Q: How does a small helical binder grip a surface where arginines and polar side chains are mixed with exposed hydrophobic groups? That is the problem posed by this site on a bacterial DUF4304 domain-containing protein.

The target sequence is MAPQDWKAILLAPVAESLKSRGFRKNGMRFRADRCEAELSVALQSSQTSDRYHLKVTANLSIHLGVLDRDPTLFAPEGHWRQRIGQFMLGRPDHWWLCHDEETAQRAGEQITAILETAALPEMERLASSEALRDLWAAGCSPGLTERQRQEFLGRLRQ

The starting 66-residue minibinder is VSAAEEYRALSDLAFEFAEALGVDFFPDDPGAARRNRRRLQRAWRRFNREQGADLSFEQFQRLLDP

Computed backbone of the complex, before any changes:
């Protein structure tokens, strides 16, 4: 009951901001279509959350349409992945602990501010096969293993 | 790519595996925990197989949720 209240309070500013930018919500994941890519913001609750405390972070990803695979095969969707803390000073693995209305509201506002000022602008800049290919060719592959970087580069060259 | 960056990539990948297998990180009914555990175990086994990893279930859960 209380964790449901904190979730709804936290979600309100995040959802308002993302919907105004063309994202559509499905559960706790927000998606927006772009020309070559789909941008995603997915909220994640910690397994340490309980009836008094909600611990939350956000996972960000870009999916390139050109790398779509047979839908009958298991295929993780992300071709670029970062948790939202990577856009904060010091690049922590940041989680918000919500235990009352004020902390839930503040978490929602802080997540929204990071999305609006840093994360979404960068994701929009990277939302193309050319941008991600250039990044991977330079040896930079946020949220990907080295094996994945090489695999995706190879698939784009086919 | 540093060891820390590679670990971070595995953490992000673990979330993607769990989500792709239908784990609900905001369950709201008593049956959801049982469904999530089965899906999370499937994600863990799939992760180990595809990454050539040998994580225990507890270690996989730690990747998702430090």
């Amino acid at each position: 009951m209380a964790p449901q209240d904190w979730k709804a309070i936290l979600l309100a500013p995040v959802a308002e901001s993302l919907k105004s930018r063309g994202f559509r919500k499905n559960g706790m994941r927000f998606r927006a279509d772009r020309c070559e890519a789909e941008l995603s913001v997915a909220l994640q609750s910690s397994q340490t959350s309980d009836r008094y405390h909600l611990k939350v972070t956000a996972n960000l990803s870009i999916h390139l349409g050109v790398l779509d695979r047979d839908p009958t095969l298991f295929a993780p969707e992300g071709h670029w992945r970062q948790r939202i803390g990577q856009f904060m000073l010091g690049r922590p693995d940041h989680w918000w602990l919500c235990h009352d209305e004020e902390t839930a509201q503040r978490a929602g506002e802080q997540i929204t501010a990071i999305l609006e000022t840093a994360a979404l602008p960068e994701m929009e800049r990277l939302a193309s096969s050319e941008a991600l290919r250039d990044l991977w060719a330079a040896g930079c592959s946020p949220g990907l293993t080295e094996r994945q970087r090489q695999e995706f580069l190879g698939r784009l060259r086919q | 790519v540093s060891a820390a960056e590679e670990y971070r990539a595995l953490s992000d990948l673990a979330f993607e595996f769990a989500e792709a297998l239908g784990v609900d990180f905001f369950p709201d009914d008593p049956g959801a925990a049982r469904r999530n555990r089965r899906r999370l175990q499937r994600a863990w086994r799939r992760f180990n197989r595809e990454q050539g990893a040998d994580l225990s279930f507890e270690q996989f859960q730690r990747l998702l949720d430090p």

A: It has to balance packing against charge pairing and hydrogen bonding. All structures and outcomes here are computed predictions, untested by experiment. Each round edits the current lead, beginning with the starting binder.

Q: The first round pairs V1Q with F17Y. The N-terminal V1 grazes target G139, and F17 in helix 1 rests on target F74 and P76. Keep the pair or drop it?

A: Keep it; predicted binding improves, making this the current lead. Q1 hydrogen-bonds to target S141 and the L144 backbone, while Y17 stays on P76. The new bonds may help, but neither edit is tested alone here.

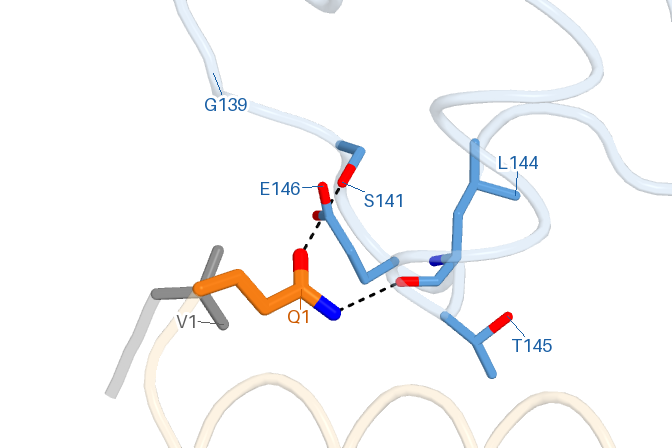
V1Q near target S141 and L144, with the old side chain gray, the new one orange and target residues blue. These views use one predicted model apiece and draw its polar contacts as dashes; the text follows the consensus of the predictions, so the two can differ.

Q: D12 in helix 1 lies against target R81 and G143. What does D12L do?

A: It strengthens predicted binding and joins the current lead. L12 packs against target N59, R81, Q82 and R83. An acid seems a natural partner for arginines, but their long hydrocarbon stems also offer a nonpolar surface, which leucine probably covers better.

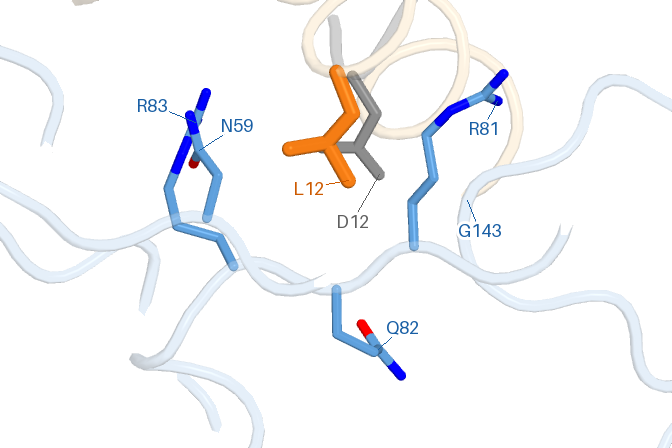
D12L among target N59, R81, Q82 and R83.

Q: L10 in helix 1 brushes target T145, L12 sits as just described, and D65 in the tail contacts target S46 and Q47. Should L10P, L12N and D65E together be avoided?

A: Yes, predicted binding drops sharply. P10 touches target G143, N12 retains only R81, and E65 keeps the tail's contacts while adding W95. Proline probably disrupts the helix and asparagine gives up packing, though their shares cannot be separated.

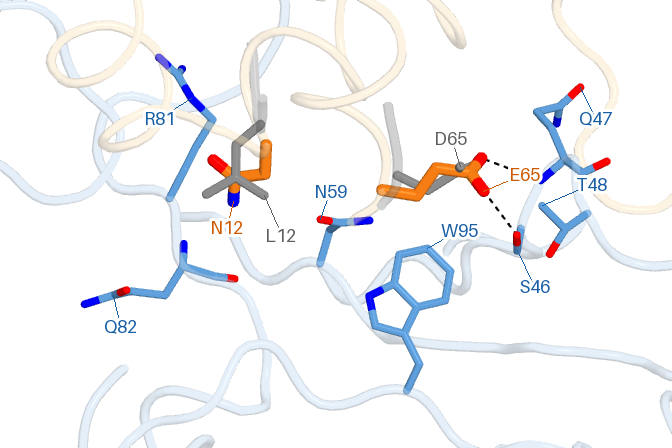
D65E and L12N with target S46, Q47, N59, R81 and W95.

Q: Loop residue D28 touches target Q4, and L64 in helix 3 makes a backbone hydrogen bond to target Q44. Can I make D28H and L64H without losing binding?

A: No, predicted binding falls steeply. The binder shifts position, H28 finds no stable partner, and H64 only skims target P76. Either histidine could be responsible for unsettling the fit.

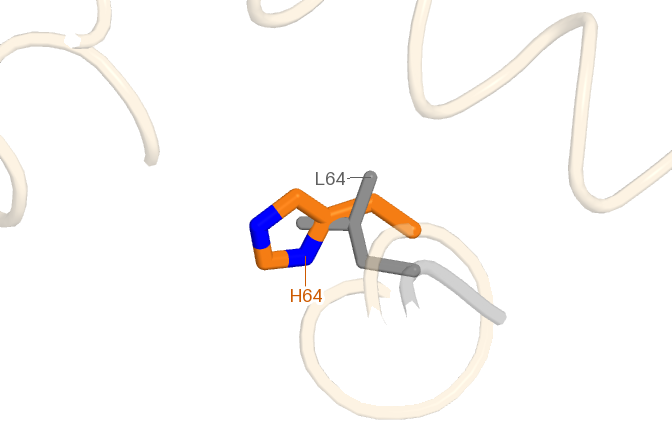
L64H, with the old binder laid onto the new pose and no target residue near enough to draw.

Q: What is the expected outcome of D28E, lengthening the acid that touches target Q4?

A: Binding is likely comparable, so the current lead stays. E28 forms a salt bridge with target K7. Such a pair may gain little over leaving both charges in water.

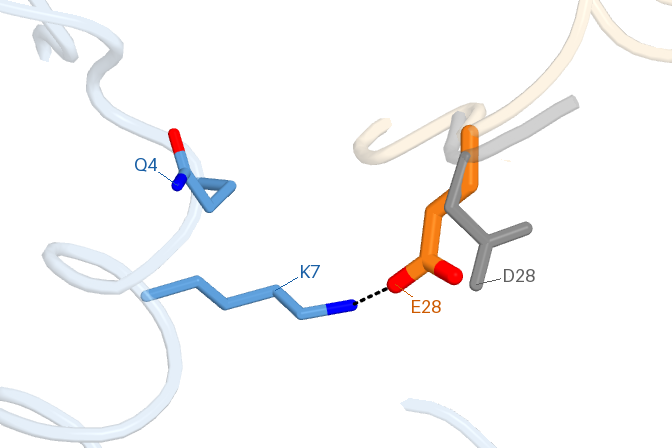
D28E beside target Q4 and K7.

Q: In helix 1, F15 covers target A42, Q44 and N59, and E19 pairs with target R29. Q51 in helix 2 hydrogen-bonds to target R147. Do F15L, E19D and Q51D together change anything?

A: Yes, they weaken predicted binding. L15 keeps only target N59. D19 pairs with target R29 and R81 but approaches the like-charged E77, and D51 pairs with R147. Lost ring packing and charge repulsion may outweigh the added salt bridges.

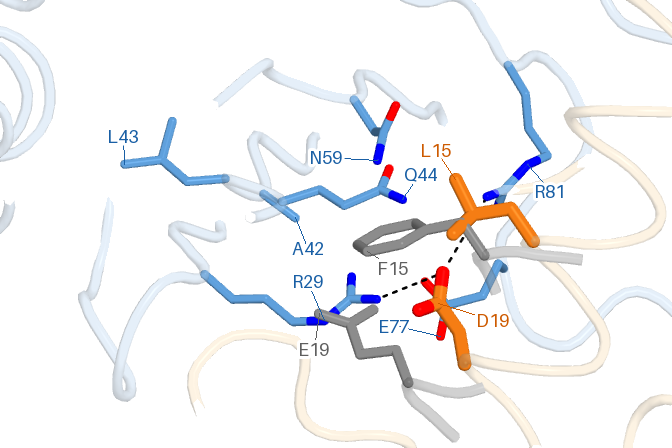
F15L and E19D with target R29, A42, Q44, N59, E77 and R81.

Q: Next come F15W, F26D and D65E. F15 covers target A42, Q44 and N59, and D65 meets S46 and Q47. Loop residue F26 nestles among target K7, M28, L43, Q44, S45, L54 and V56. Keep or drop?

A: Drop them; predicted binding suffers. W15 touches only target Q44, D26 loses nearly all contact, and E65 again reaches W95. Replacing a ring with a charge at a largely hydrophobic pocket is a likely cost, although it is not isolated.

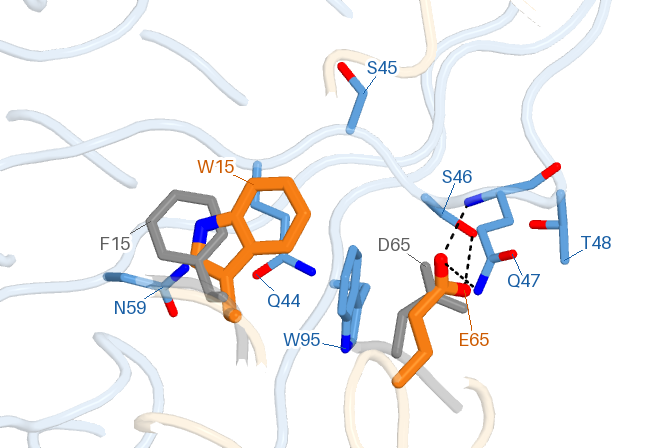
D65E and F15W near target Q44, S46, Q47, N59 and W95.

Q: R8 in helix 1 packs against target Q86 and hydrogen-bonds to it. What does R8N do?

A: Nothing notable; predicted binding holds steady, and R8 stays. N8 has no lasting target contact, suggesting that the arginine's bond contributes little.

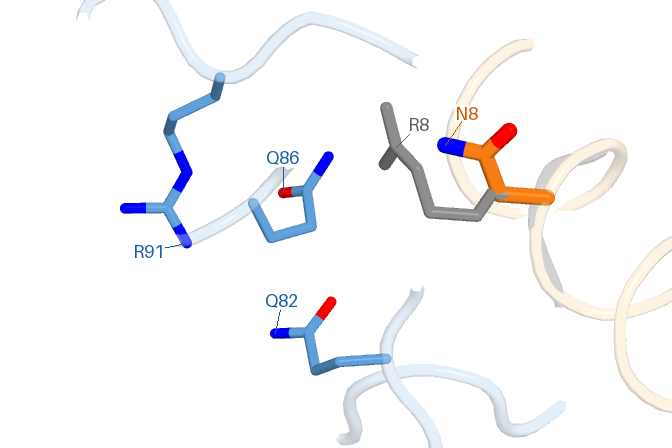
R8N near target Q82, Q86 and R91.

Q: In helix 2, R46 leans on target F74 and Q51 hydrogen-bonds to target R147. E58 in helix 3 has no regular target contact. Should R46M, Q51E and E58A be avoided?

A: No, they boost predicted binding, and all three enter the current lead. M46 packs on target F74, E51 forms a salt bridge with R147, and A58 stays clear. Methionine plausibly suits the ring and glutamate the arginine, but the credit belongs to the set.

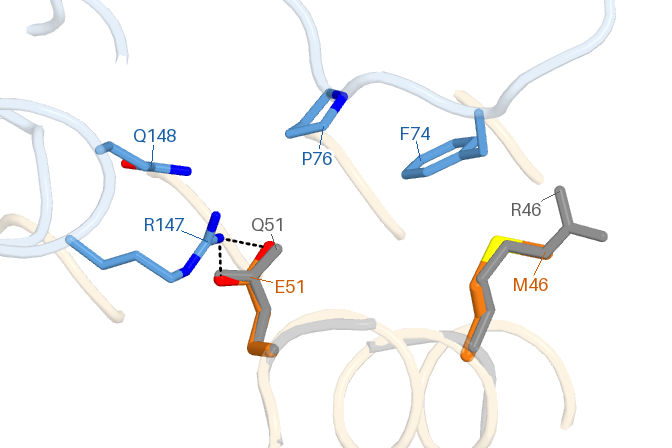
Q51E and R46M with target F74, P76 and R147.

Q: L12 lies across target N59 and R81 to R83, and F26 fills its pocket around target M28, L43, L54 and V56. Can I make L12F and F26L without losing binding?

A: No, binding likely drops. F12 retains leucine's partners and adds target G143, whereas L26 reaches only L54. The underfilled pocket is the clearer suspect, though the bulkier F12 may also contribute.

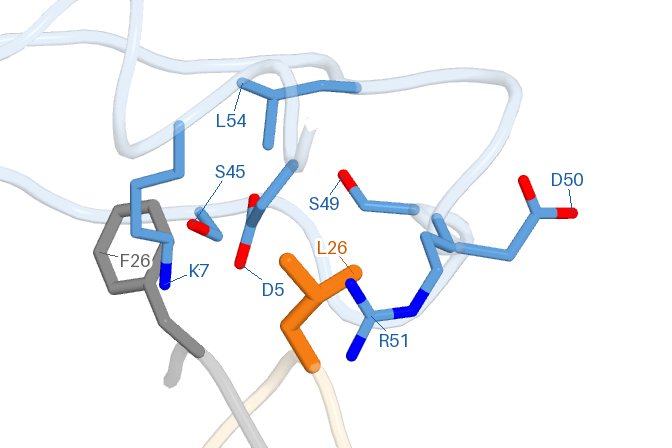
F26L near target K7, S45 and L54.

Q: A9 in helix 1 sits against target G143 and L144, M46 against F74, and E51 pairs with R147. What is expected from A9I, M46R and E51Y?

A: Binding is likely impaired. I9 adds target T145, R46 still touches F74, and Y51 loses hold of R147. The missing salt bridge could explain this, but isoleucine's bulk or the returning arginine could too.

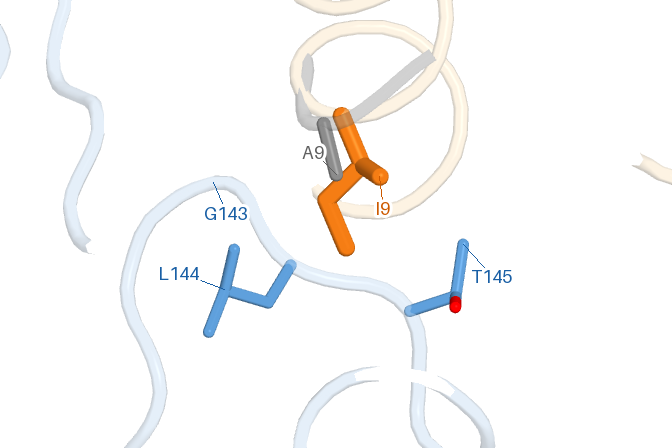
A9I against target G143, L144 and T145.

Q: Y17 contacts target F74 and P76, and M46 contacts F74. Do Y17F and M46L do anything?

A: Not really; the prediction is neutral and the current lead stands. Both replacements keep the same partners. This patch seems to accept similar nonpolar groups without needing the tyrosine hydroxyl.

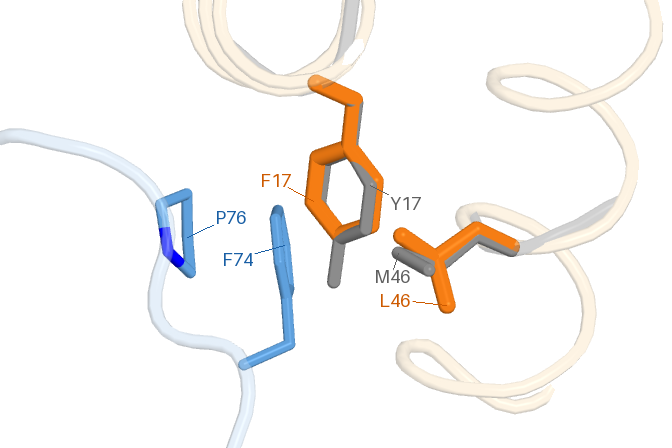
Y17F and M46L beside target F74 and P76.

Q: Q1 bonds to target S141 and L144. Loop residue F25 lies on target Q44 and S45, with a backbone bond to S45. D65 touches target Q47 and hydrogen-bonds to S46 and the T48 backbone. Keep or drop Q1M, F25Y and D65W?

A: Drop them; predicted binding suffers badly. The binder no longer has a reliable placement, so new contacts cannot be read. Tryptophan cannot accept hydrogen bonds as aspartate does, which is one possible cause among the three edits.

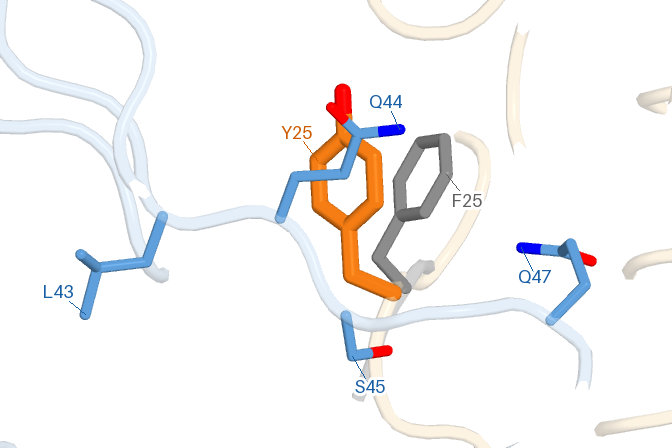
F25Y near target L43, Q44, S45 and Q47, with the variant laid onto the earlier design's pose.

Q: E6 in helix 1 has no persistent target contact. What does E6V do?

A: Predicted binding barely moves, and E6 stays. V6 finds no partner either, which fits a peripheral position. The bond from binder Q1 to target S141 disappears at no evident cost.

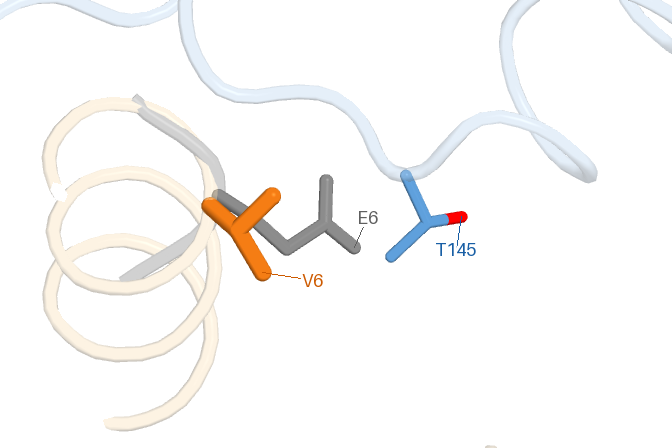
E6V near target T145.

Q: D65 holds the target loop from S46 to T48. Should D65L be avoided?

A: Yes, predicted binding falls drastically, and the binder cannot be placed with confidence. Leucine is close to aspartate in size and branching but has no side-chain hydrogen-bond acceptors. That suggests those bonds anchor the tail, and this position alone could account for the D65W variant's loss.

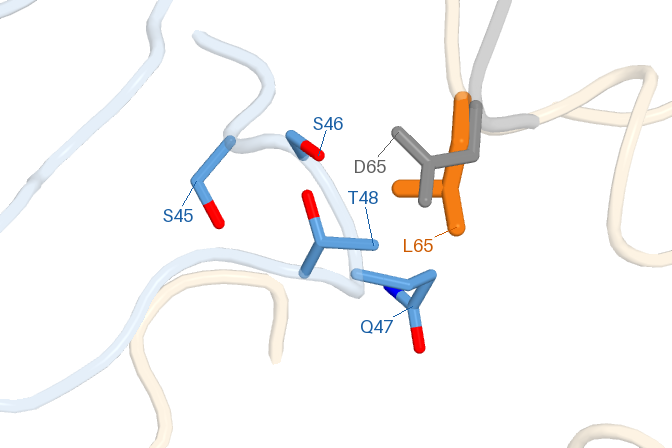
D65L near target S45, S46, Q47 and T48, with the variant laid onto the earlier design's pose.

Q: Q1 hydrogen-bonds to target S141 and the L144 backbone. Can I revert it with Q1V without losing binding?

A: Yes, predicted binding holds steady, though the current lead keeps Q1. V1 makes no lasting contact, so those bonds appear dispensable. Since Y17F also sits in a neutral variant, the contacts leave the first round's gain unexplained.

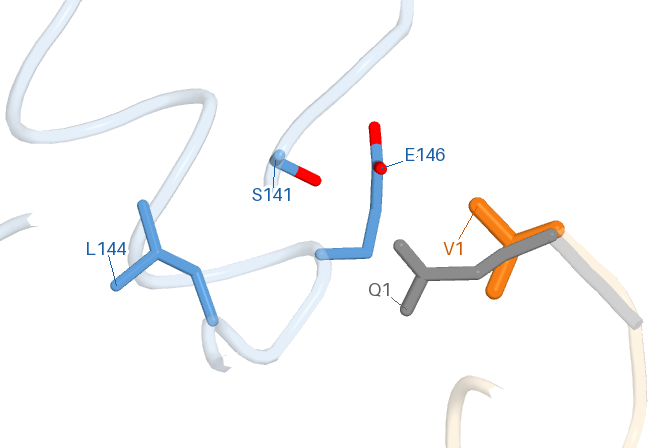
Q1V near target S141, L144 and E146.

Q: In helix 1, S11 hydrogen-bonds to target R83 and E19 pairs with target R29. What is expected from S11E with E19Q?

A: Binding is likely comparable, and neither is adopted. E11 gains a salt bridge to target R83 but sits near the acidic D93, while Q19 hardly reaches R29. The gains and losses may cancel.

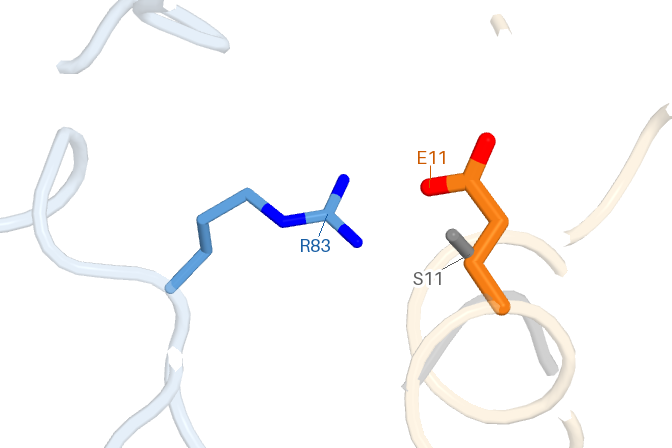
S11E beside target R83.

Q: S11 bonds to target R83, L13 in helix 1 touches target P76, and the terminal P66 rests on target W95. Do S11A, L13F and P66L change binding?

A: Yes, they weaken it in the prediction. A11 loses the bond, F13 moves to target E77 and R81, and L66 makes backbone bonds to R83 and W95 in place of proline's packing. Those bonds apparently fail to compensate, but no single edit can be blamed.

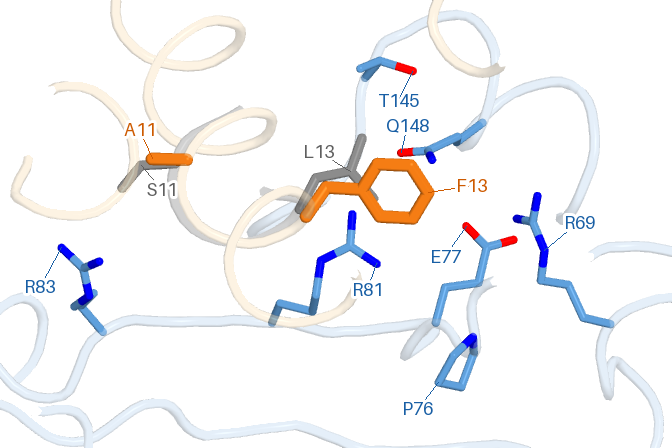
L13F and S11A with target P76, E77, R81 and R83.

Q: Which design comes out best overall?

A: The one carrying V1Q, D12L, F17Y, R46M, Q51E and E58A. Its predicted binding is far better than the start's, and its interface is modelled with confidence.

Its sequence is QSAAEEYRALSLLAFEYAEALGVDFFPDDPGAARRNRRRLQRAWRMFNREEGADLSFAQFQRLLDP

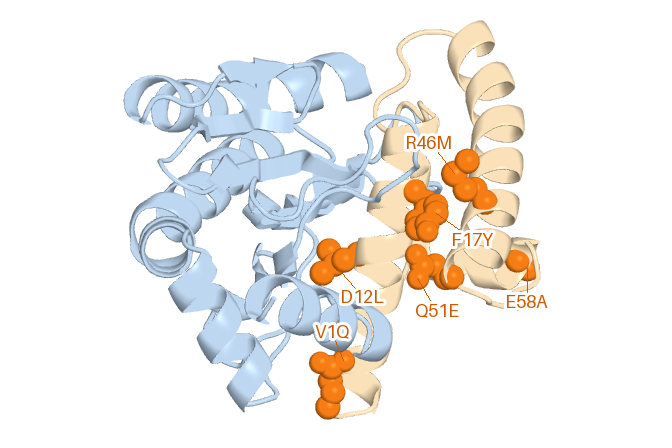
The final complex, with the target pale blue, the binder pale orange and side chains that differ from the start as orange spheres.

Q: What does this target want from a binder?

A: The predictions most clearly favor leucine at binder position 12, across target N59 and R81 to R83, and aspartate at 65, hydrogen-bonding to the target's S46 to T48 loop. Combined edits give less direct support for phenylalanine at 26 in the hydrophobic pocket and at 15 over target A42, Q44 and N59. They also favor a ring at 17 and methionine or leucine at 46 against target F74, with glutamate at 51 facing target R147. Binder positions 1, 6 and 8 tolerate the replacements tried, and 28 accepts either acid.

The predictions argue against a hydrophobic side chain at 65 and, more tentatively, against a smaller or charged one at 26, proline within helix 1, and histidines together at 28 and 64. An added salt bridge is not by itself a sign of stronger predicted binding.